Reshaping a minibinder against a PRC-barrel protein

A tryptophan near the end of the target's last helix offered its broad indole ring to an aspartate, a leucine and a phenylalanine on the starting binder. The target was a PRC-barrel domain-containing protein from Micromonosporaceae, and the binder a three-helix design of 78 residues. All structures and binding outcomes here were computed, and none has been measured.

Target sequence: MNVVEDLGAKVSYLALPVGTRVYDVDSAPVGVVEHMLTDEPKDIFHGIIVAPPGSDQSHRFAHREQIADLYERGVVLSVPGAEMHEPSEDTPARRAEAAGDDPVQVGLRHAWEWLSRPR

Starting binder: PSEEELEDLEDFMYEVIDLRAEVIRQGGSSKKGRKSIELLDYMIEDLSKKPKTEEEFEEMVEKNKEYLKEIMEFYENN

Structure prediction before any mutation:
Amino acid sequence: MNVVEDLGAKVSYLALPVGTRVYDVDSAPVGVVEHMLTDEPKDIFHGIIVAPPGSDQSHRFAHREQIADLYERGVVLSVPGAEMHEPSEDTPARRAEAAGDDPVQVGLRHAWEWLSRPR
Amino acid sequence: PSEEELEDLEDFMYEVIDLRAEVIRQGGSSKKGRKSIELLDYMIEDLSKKPKTEEEFEEMVEKNKEYLKEIMEFYENN
Repeated sequence: MNVVEDLGAKVSYLALPVGTRVYDVDSAPVGVVEHMLTDEPKDIFHGIIVAPPGSDQSHRFAHREQIADLYERGVVLSVPGAEMHEPSEDTPARRAEAAGDDPVQVGLRHAWEWLSRPR
Repeated sequence: PSEEELEDLEDFMYEVIDLRAEVIRQGGSSKKGRKSIELLDYMIEDLSKKPKTEEEFEEMVEKNKEYLKEIMEFYENN
């Protein structure tokens, strides 16, 4: 497959630089790697945060199970790009930011409340 | 756990991923930012596993509360 041959050899997540291009299962470009969700001491790779090509578009998340392979010059997903997670636009953190409050502290409190609710 | 509870858990995992993005936006290269991202990544790993029993589900919740409490301590002091 020409796209895969153009991307070079397979690499580990440790060799994957920020800015590496991301392609979906149909070889469509969907953005670039912005951040790696990793725990290097435990050799854990969870996925990537993908910056879409528009400057005003929300970043997306591709879980490791949605990633087919990592190459020297590209990440190839195992799913269409539309299946990547998009951040919700209406979250406690997003509302806090709009109100001039600390979005991280509000987000942490909301997550704590979810974890602490009765089961 | 029910299918609804597992779907709710998955939604929470994405909430944690979104919170990670907020930590990065606020200052992901700072000392507390790097530590918080590390703990959030542990949380995401646990949340991505689907517990098969109520005991496993409760253990996951308690572990995530420990990680989150440590993160909250970083942000309560500033």

The binder's first and third helices lay against a largely hydrophobic stretch of target helix, from V104 to L115. The first also reached the target's strands and the loop around H85, while the second sat by target D39 and H46. Each mutant was made from the best design so far, called the parent sequence.

As far as predicted binding went, Y42R+I71V was neutral, and it was not kept. In helix 2, Y42 had hydrogen-bonded to target D39 and leaned on target K42, whereas arginine found no lasting partner. In helix 3, valine still reached target L108. The tyrosine's contacts seemed dispensable, although neither substitution was tested alone.

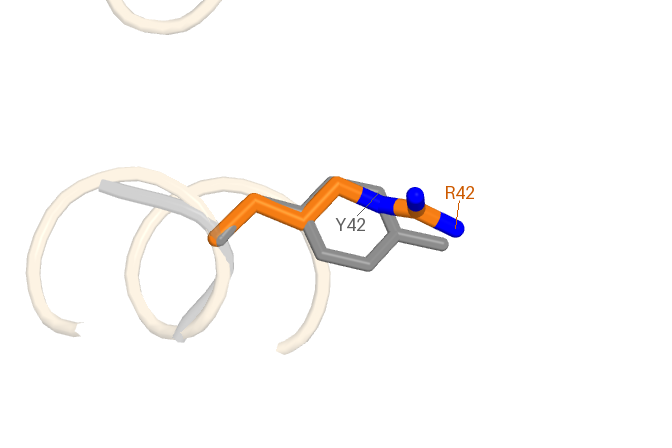
Y42R is shown with the old binder overlaid on the new pose, old side chain gray and new orange, with no target residue (blue in other close-ups) near enough to draw. Dashes in these pictures mark polar contacts in a single prediction; some don't hold up in repeat predictions, and the text doesn't count them.

The F57Y mutant was assessed next, and its modelled binding was on par with that of the parent sequence. The helix 3 ring stayed against target R119 and gained a hydrogen bond to it, while binder D8 lost its packing with target W114. The extra bond brought no evident net benefit, so phenylalanine stayed.

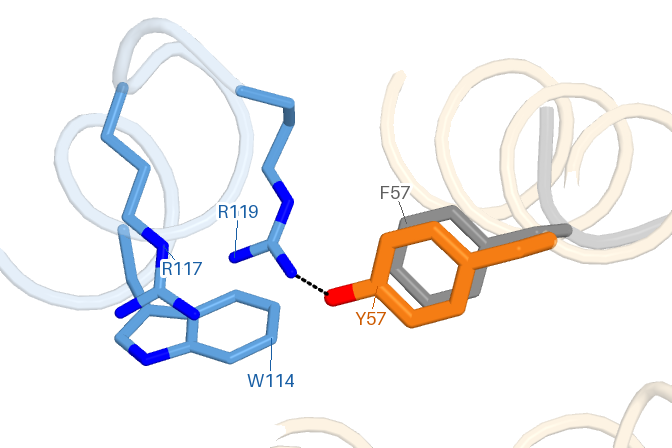
F57Y is shown with target W114, R117 and R119.

Next to the parent sequence, Y75L was predicted to bind about equally well. This helix 3 tyrosine had covered target V104 and L108 and made a backbone hydrogen bond with target Q105, and leucine only grazed them. The contacts did not explain why that cost so little. Tyrosine was retained.

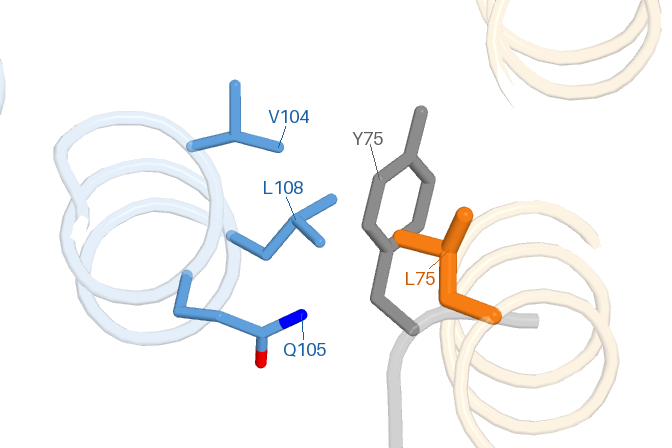
Y75L is shown with target V104, Q105 and L108.

Relative to the parent sequence, S48V strengthened the predicted association and was carried forward. The helix 2 serine had only brushed target H63, but valine settled against H46 on a target strand. In helix 1, R20, A21 and I24 gained contacts with target I49, P87 and H59, respectively. A compact nonpolar group probably suited the histidine ring and helped seat the binder.

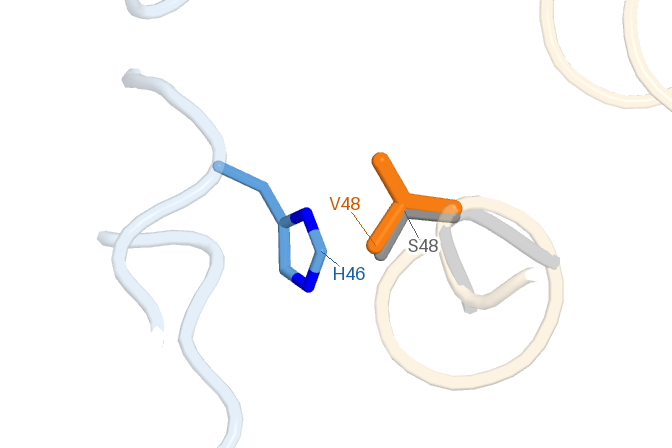
S48V is shown with target H46, the old binder overlaid on the new pose.

For computed binding, L9A was beneficial, and it too joined the parent sequence. Leucine in helix 1 had hardly met target W114, while alanine rested against it, although binder E15 lost its packing with target H110. The smaller side chain may have let the helix approach the indole more comfortably.

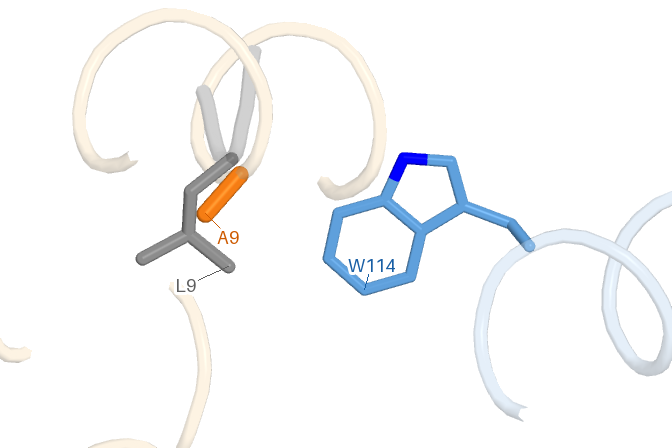
L9A is shown with target W114.

When R20N was assessed, its predicted binding was far weaker than that of the parent sequence. The helix 1 arginine had formed a salt bridge with target E34 and lain against target I49. Short, uncharged asparagine lost the bridge and nearly all of that packing, suggesting that both reach and positive charge mattered here. Arginine stayed.

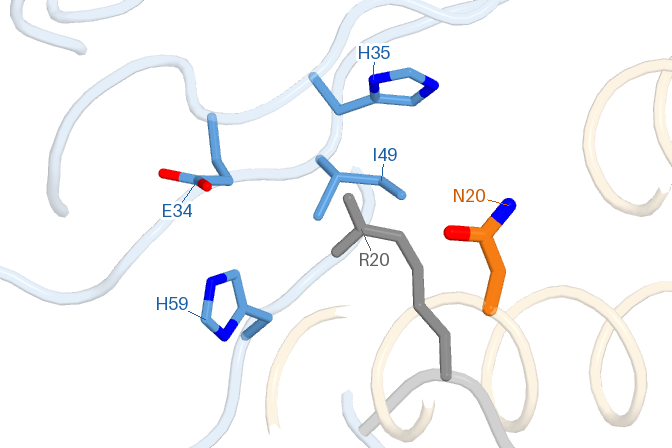
R20N is shown with target E34, H35, I49 and H59.

Compared with the parent sequence, D18Y+I24N was expected to bind worse, and it was dropped. In helix 1, D18 had hydrogen-bonded to target H85 and the backbone of target S88, but tyrosine kept only the contact with target P87. Asparagine at 24 largely gave up isoleucine's packing against target H59. Either loss could have been responsible.

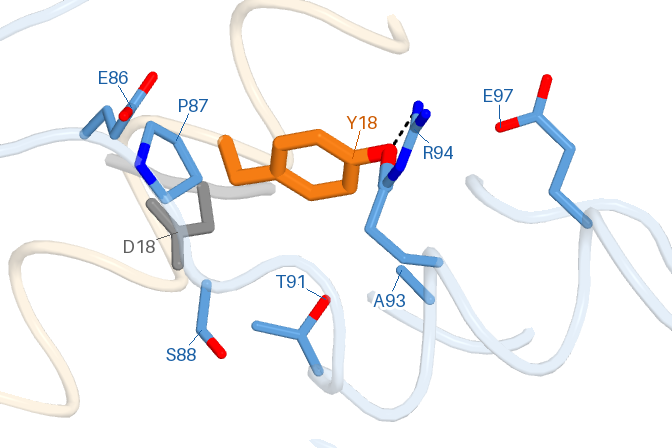
D18Y is shown with target residues including P87, S88, T91 and R94.

K69S left the modelled association essentially unaltered and was not adopted. The helix 3 lysine had lain along target W112, which serine scarcely reached. Binder K65, L68 and M72 also bordered that tryptophan, perhaps making this contact redundant.

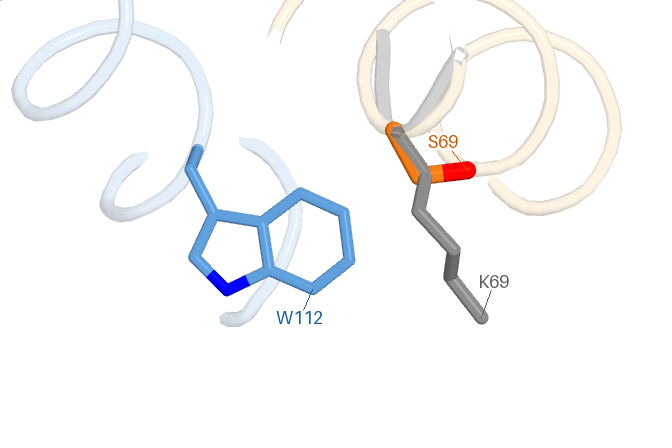
K69S is shown with target W112.

In terms of predicted binding, R20H+F57E was severely detrimental and was discarded. Histidine still touched target I49 but made no salt bridge with target E34, and glutamate lost most of the phenylalanine's contact with target R119. The result echoed R20N, though the substitution at 57 could have contributed.

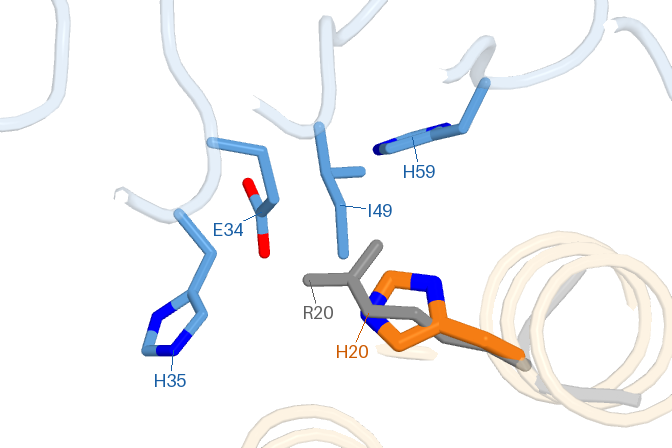
R20H is shown with target E34, H35, I49 and H59.

For F12P, computed binding was weaker than that of the parent sequence, so phenylalanine remained. Its ring had spanned target A111, W114 and L115, whereas proline reached only W114. Nearby, binder D8 lost its hold on target W114 and R117. Proline lacks a backbone amide hydrogen, so it may have distorted helix 1 besides removing hydrophobic surface.

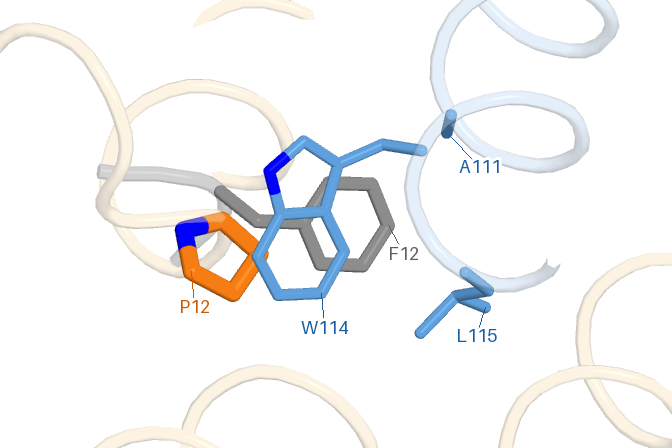
F12P is shown with target A111, W114 and L115.

Beside the parent sequence, L19Y+V48R was predicted to bind far worse, and it was set aside. Tyrosine in helix 1 kept leucine's contacts with target G107 and L108 and hydrogen-bonded to the backbone of target V104. Arginine added hydrogen bonds to target H46 and H63. However, binder V23 lost its packing with target V104, and binder Q26 its bond to target D102. Crowding at 19 or charge at 48 may have outweighed the new bonds.

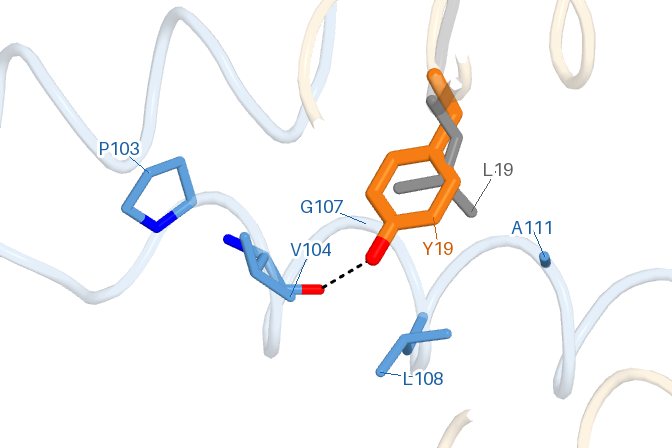
L19Y is shown with target P103, V104, G107, L108 and A111.

Relative to the parent sequence, D8E made no real difference to the predicted association and was not kept. Glutamate preserved the salt bridge from helix 1 to target R117 but lost aspartate's hydrogen bond and packing with target W114, and binder A9 slipped off that ring too. The charge pair may have been the more important interaction.

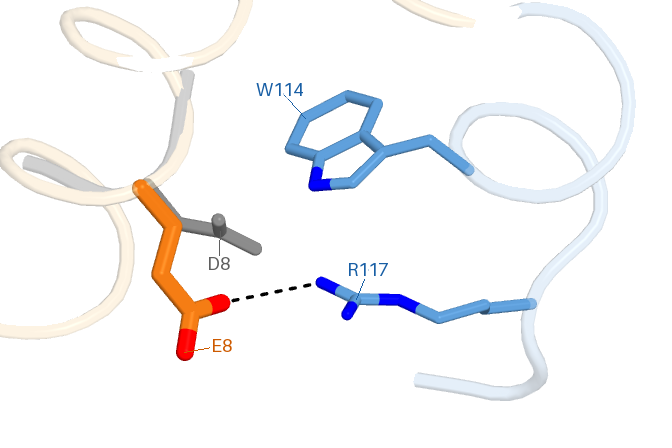
D8E is shown with target W114 and R117.

As far as modelled binding went, V48E was strongly detrimental, and valine stayed. Glutamate still lay against target H46 and even hydrogen-bonded to it, but other contacts disappeared, including the salt bridge from binder E22 to target R94. Stripping water from a carboxylate probably cost more than the new bond repaid, consistent with a nonpolar preference at 48.

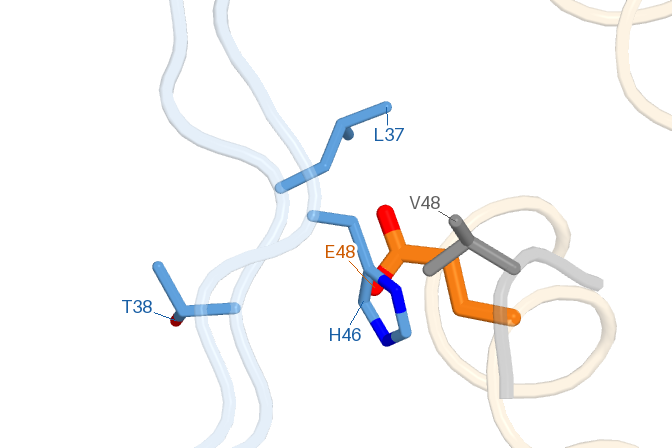
V48E is shown with target L37, T38 and H46.

The Y14L+E45N mutant had far stronger predicted binding than the parent sequence and replaced it. In helix 1, tyrosine had contacted target F61 and H85, while leucine nestled along the target loop at H85, E86 and P87. In helix 2, asparagine gave up glutamate's hydrogen bond to target H35 and most of its contact with target L37. Binder E10 took over from D18 in bonding to target H85, and binder E15 reached target P92. Helix 1 seemed to have found a better fit, but neither substitution could be credited alone.

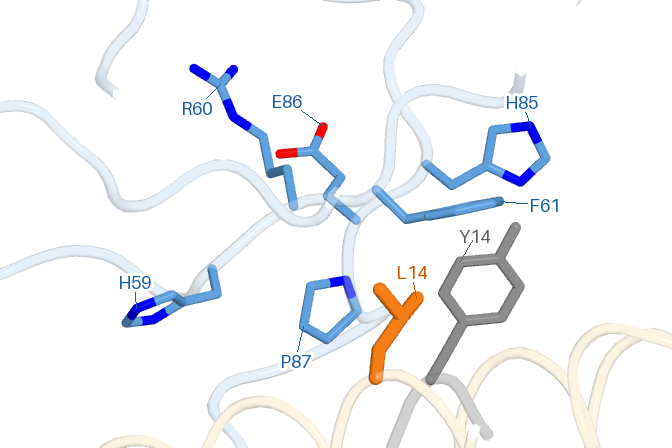
Y14L is shown with target residues including F61, H85, E86 and P87.

Next to this new parent sequence, I17L+D41Y was expected to bind far worse and was rejected. Leucine in helix 1 kept target I49 but traded target H59 for F61. Tyrosine in helix 2 lost aspartate's hydrogen bond to target H35, while gaining contact with target L37 and a bond to the backbone of target M36. Binder E10 and L14 both lost contacts with the target loop, so the pair may have disturbed the fit there.

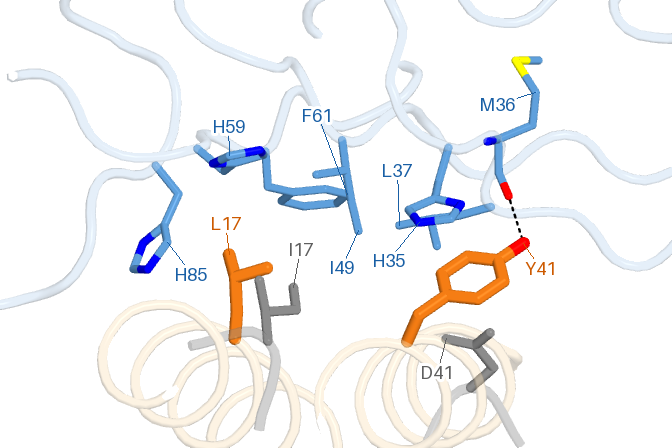
I17L+D41Y is shown with target residues including H35, M36, L37, I49, H59 and F61.

D8L+K65L greatly weakened the computed association, leaving the parent sequence in place. Leucine at 8 lost the salt bridge to target R117 and the hydrogen bond to target W114, which it now only skimmed. Leucine at 65, in helix 3, met target W112 and L115 as lysine had. That made position 8 the likelier cause, without isolating it.

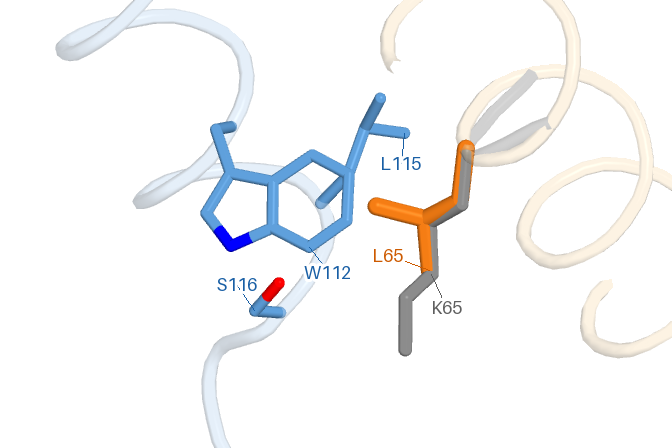
K65L is shown with target W112, L115 and S116, the old binder overlaid on the new pose.

For predicted binding, D41T was neutral, and aspartate was retained. Threonine stayed against target H35 without the hydrogen bond, suggesting that a small side chain could manage here without it.

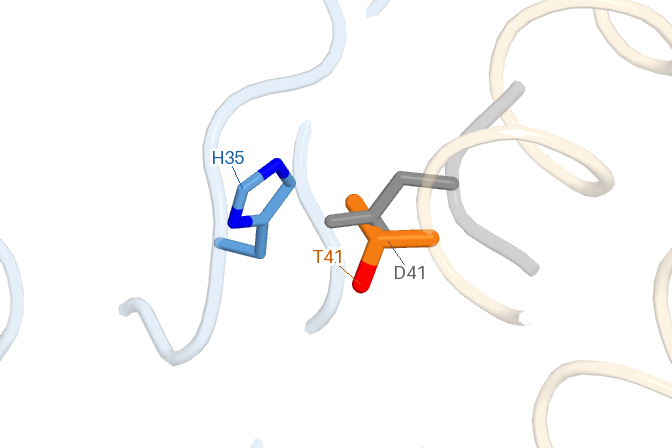
D41T is shown with target H35.

The best design overall carried L9A+Y14L+E45N+S48V. Its interface was confidently modelled, and it was predicted to bind far better than the starting binder.

Final binder: PSEEELEDAEDFMLEVIDLRAEVIRQGGSSKKGRKSIELLDYMINDLVKKPKTEEEFEEMVEKNKEYLKEIMEFYENN

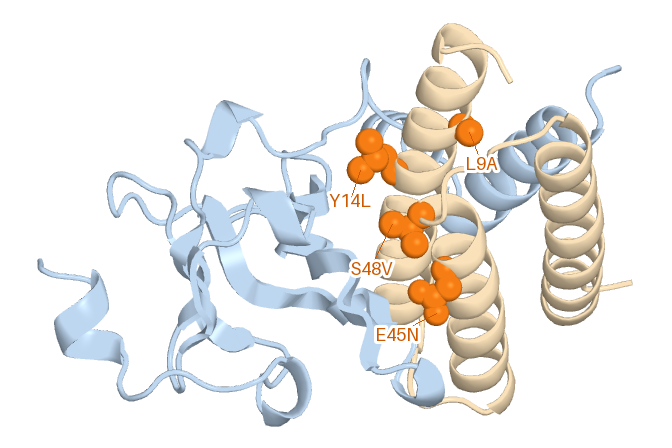
The final complex is shown with the target pale blue, the binder pale orange and the substituted side chains as orange spheres.

Along the target's last helix, the predictions favored a hydrophobic binder face, with phenylalanine at 12, a small alanine at 9 and nonpolar neighbors such as L19, L68 and M72. They also favored a charged partner on either side: an acid at 8 for target R117, and arginine at 20 for target E34. Over the target's strands and loop, they preferred compact, nonpolar valine at 48 and leucine at 14 together with asparagine at 45, with aspartate retained at 18. Binder positions 41, 42, 57, 69, 71 and 75 each tolerated at least one substitution.

The predictions argued against proline at 12, a charged side chain at 48 and losing the salt bridge at 20. Less certainly, since these came in pairs, they disfavored leucine at 8 and bulky tyrosines at 18, 19 and 41. Close fit and matched charges were better guides to predicted binding than added hydrogen bonds.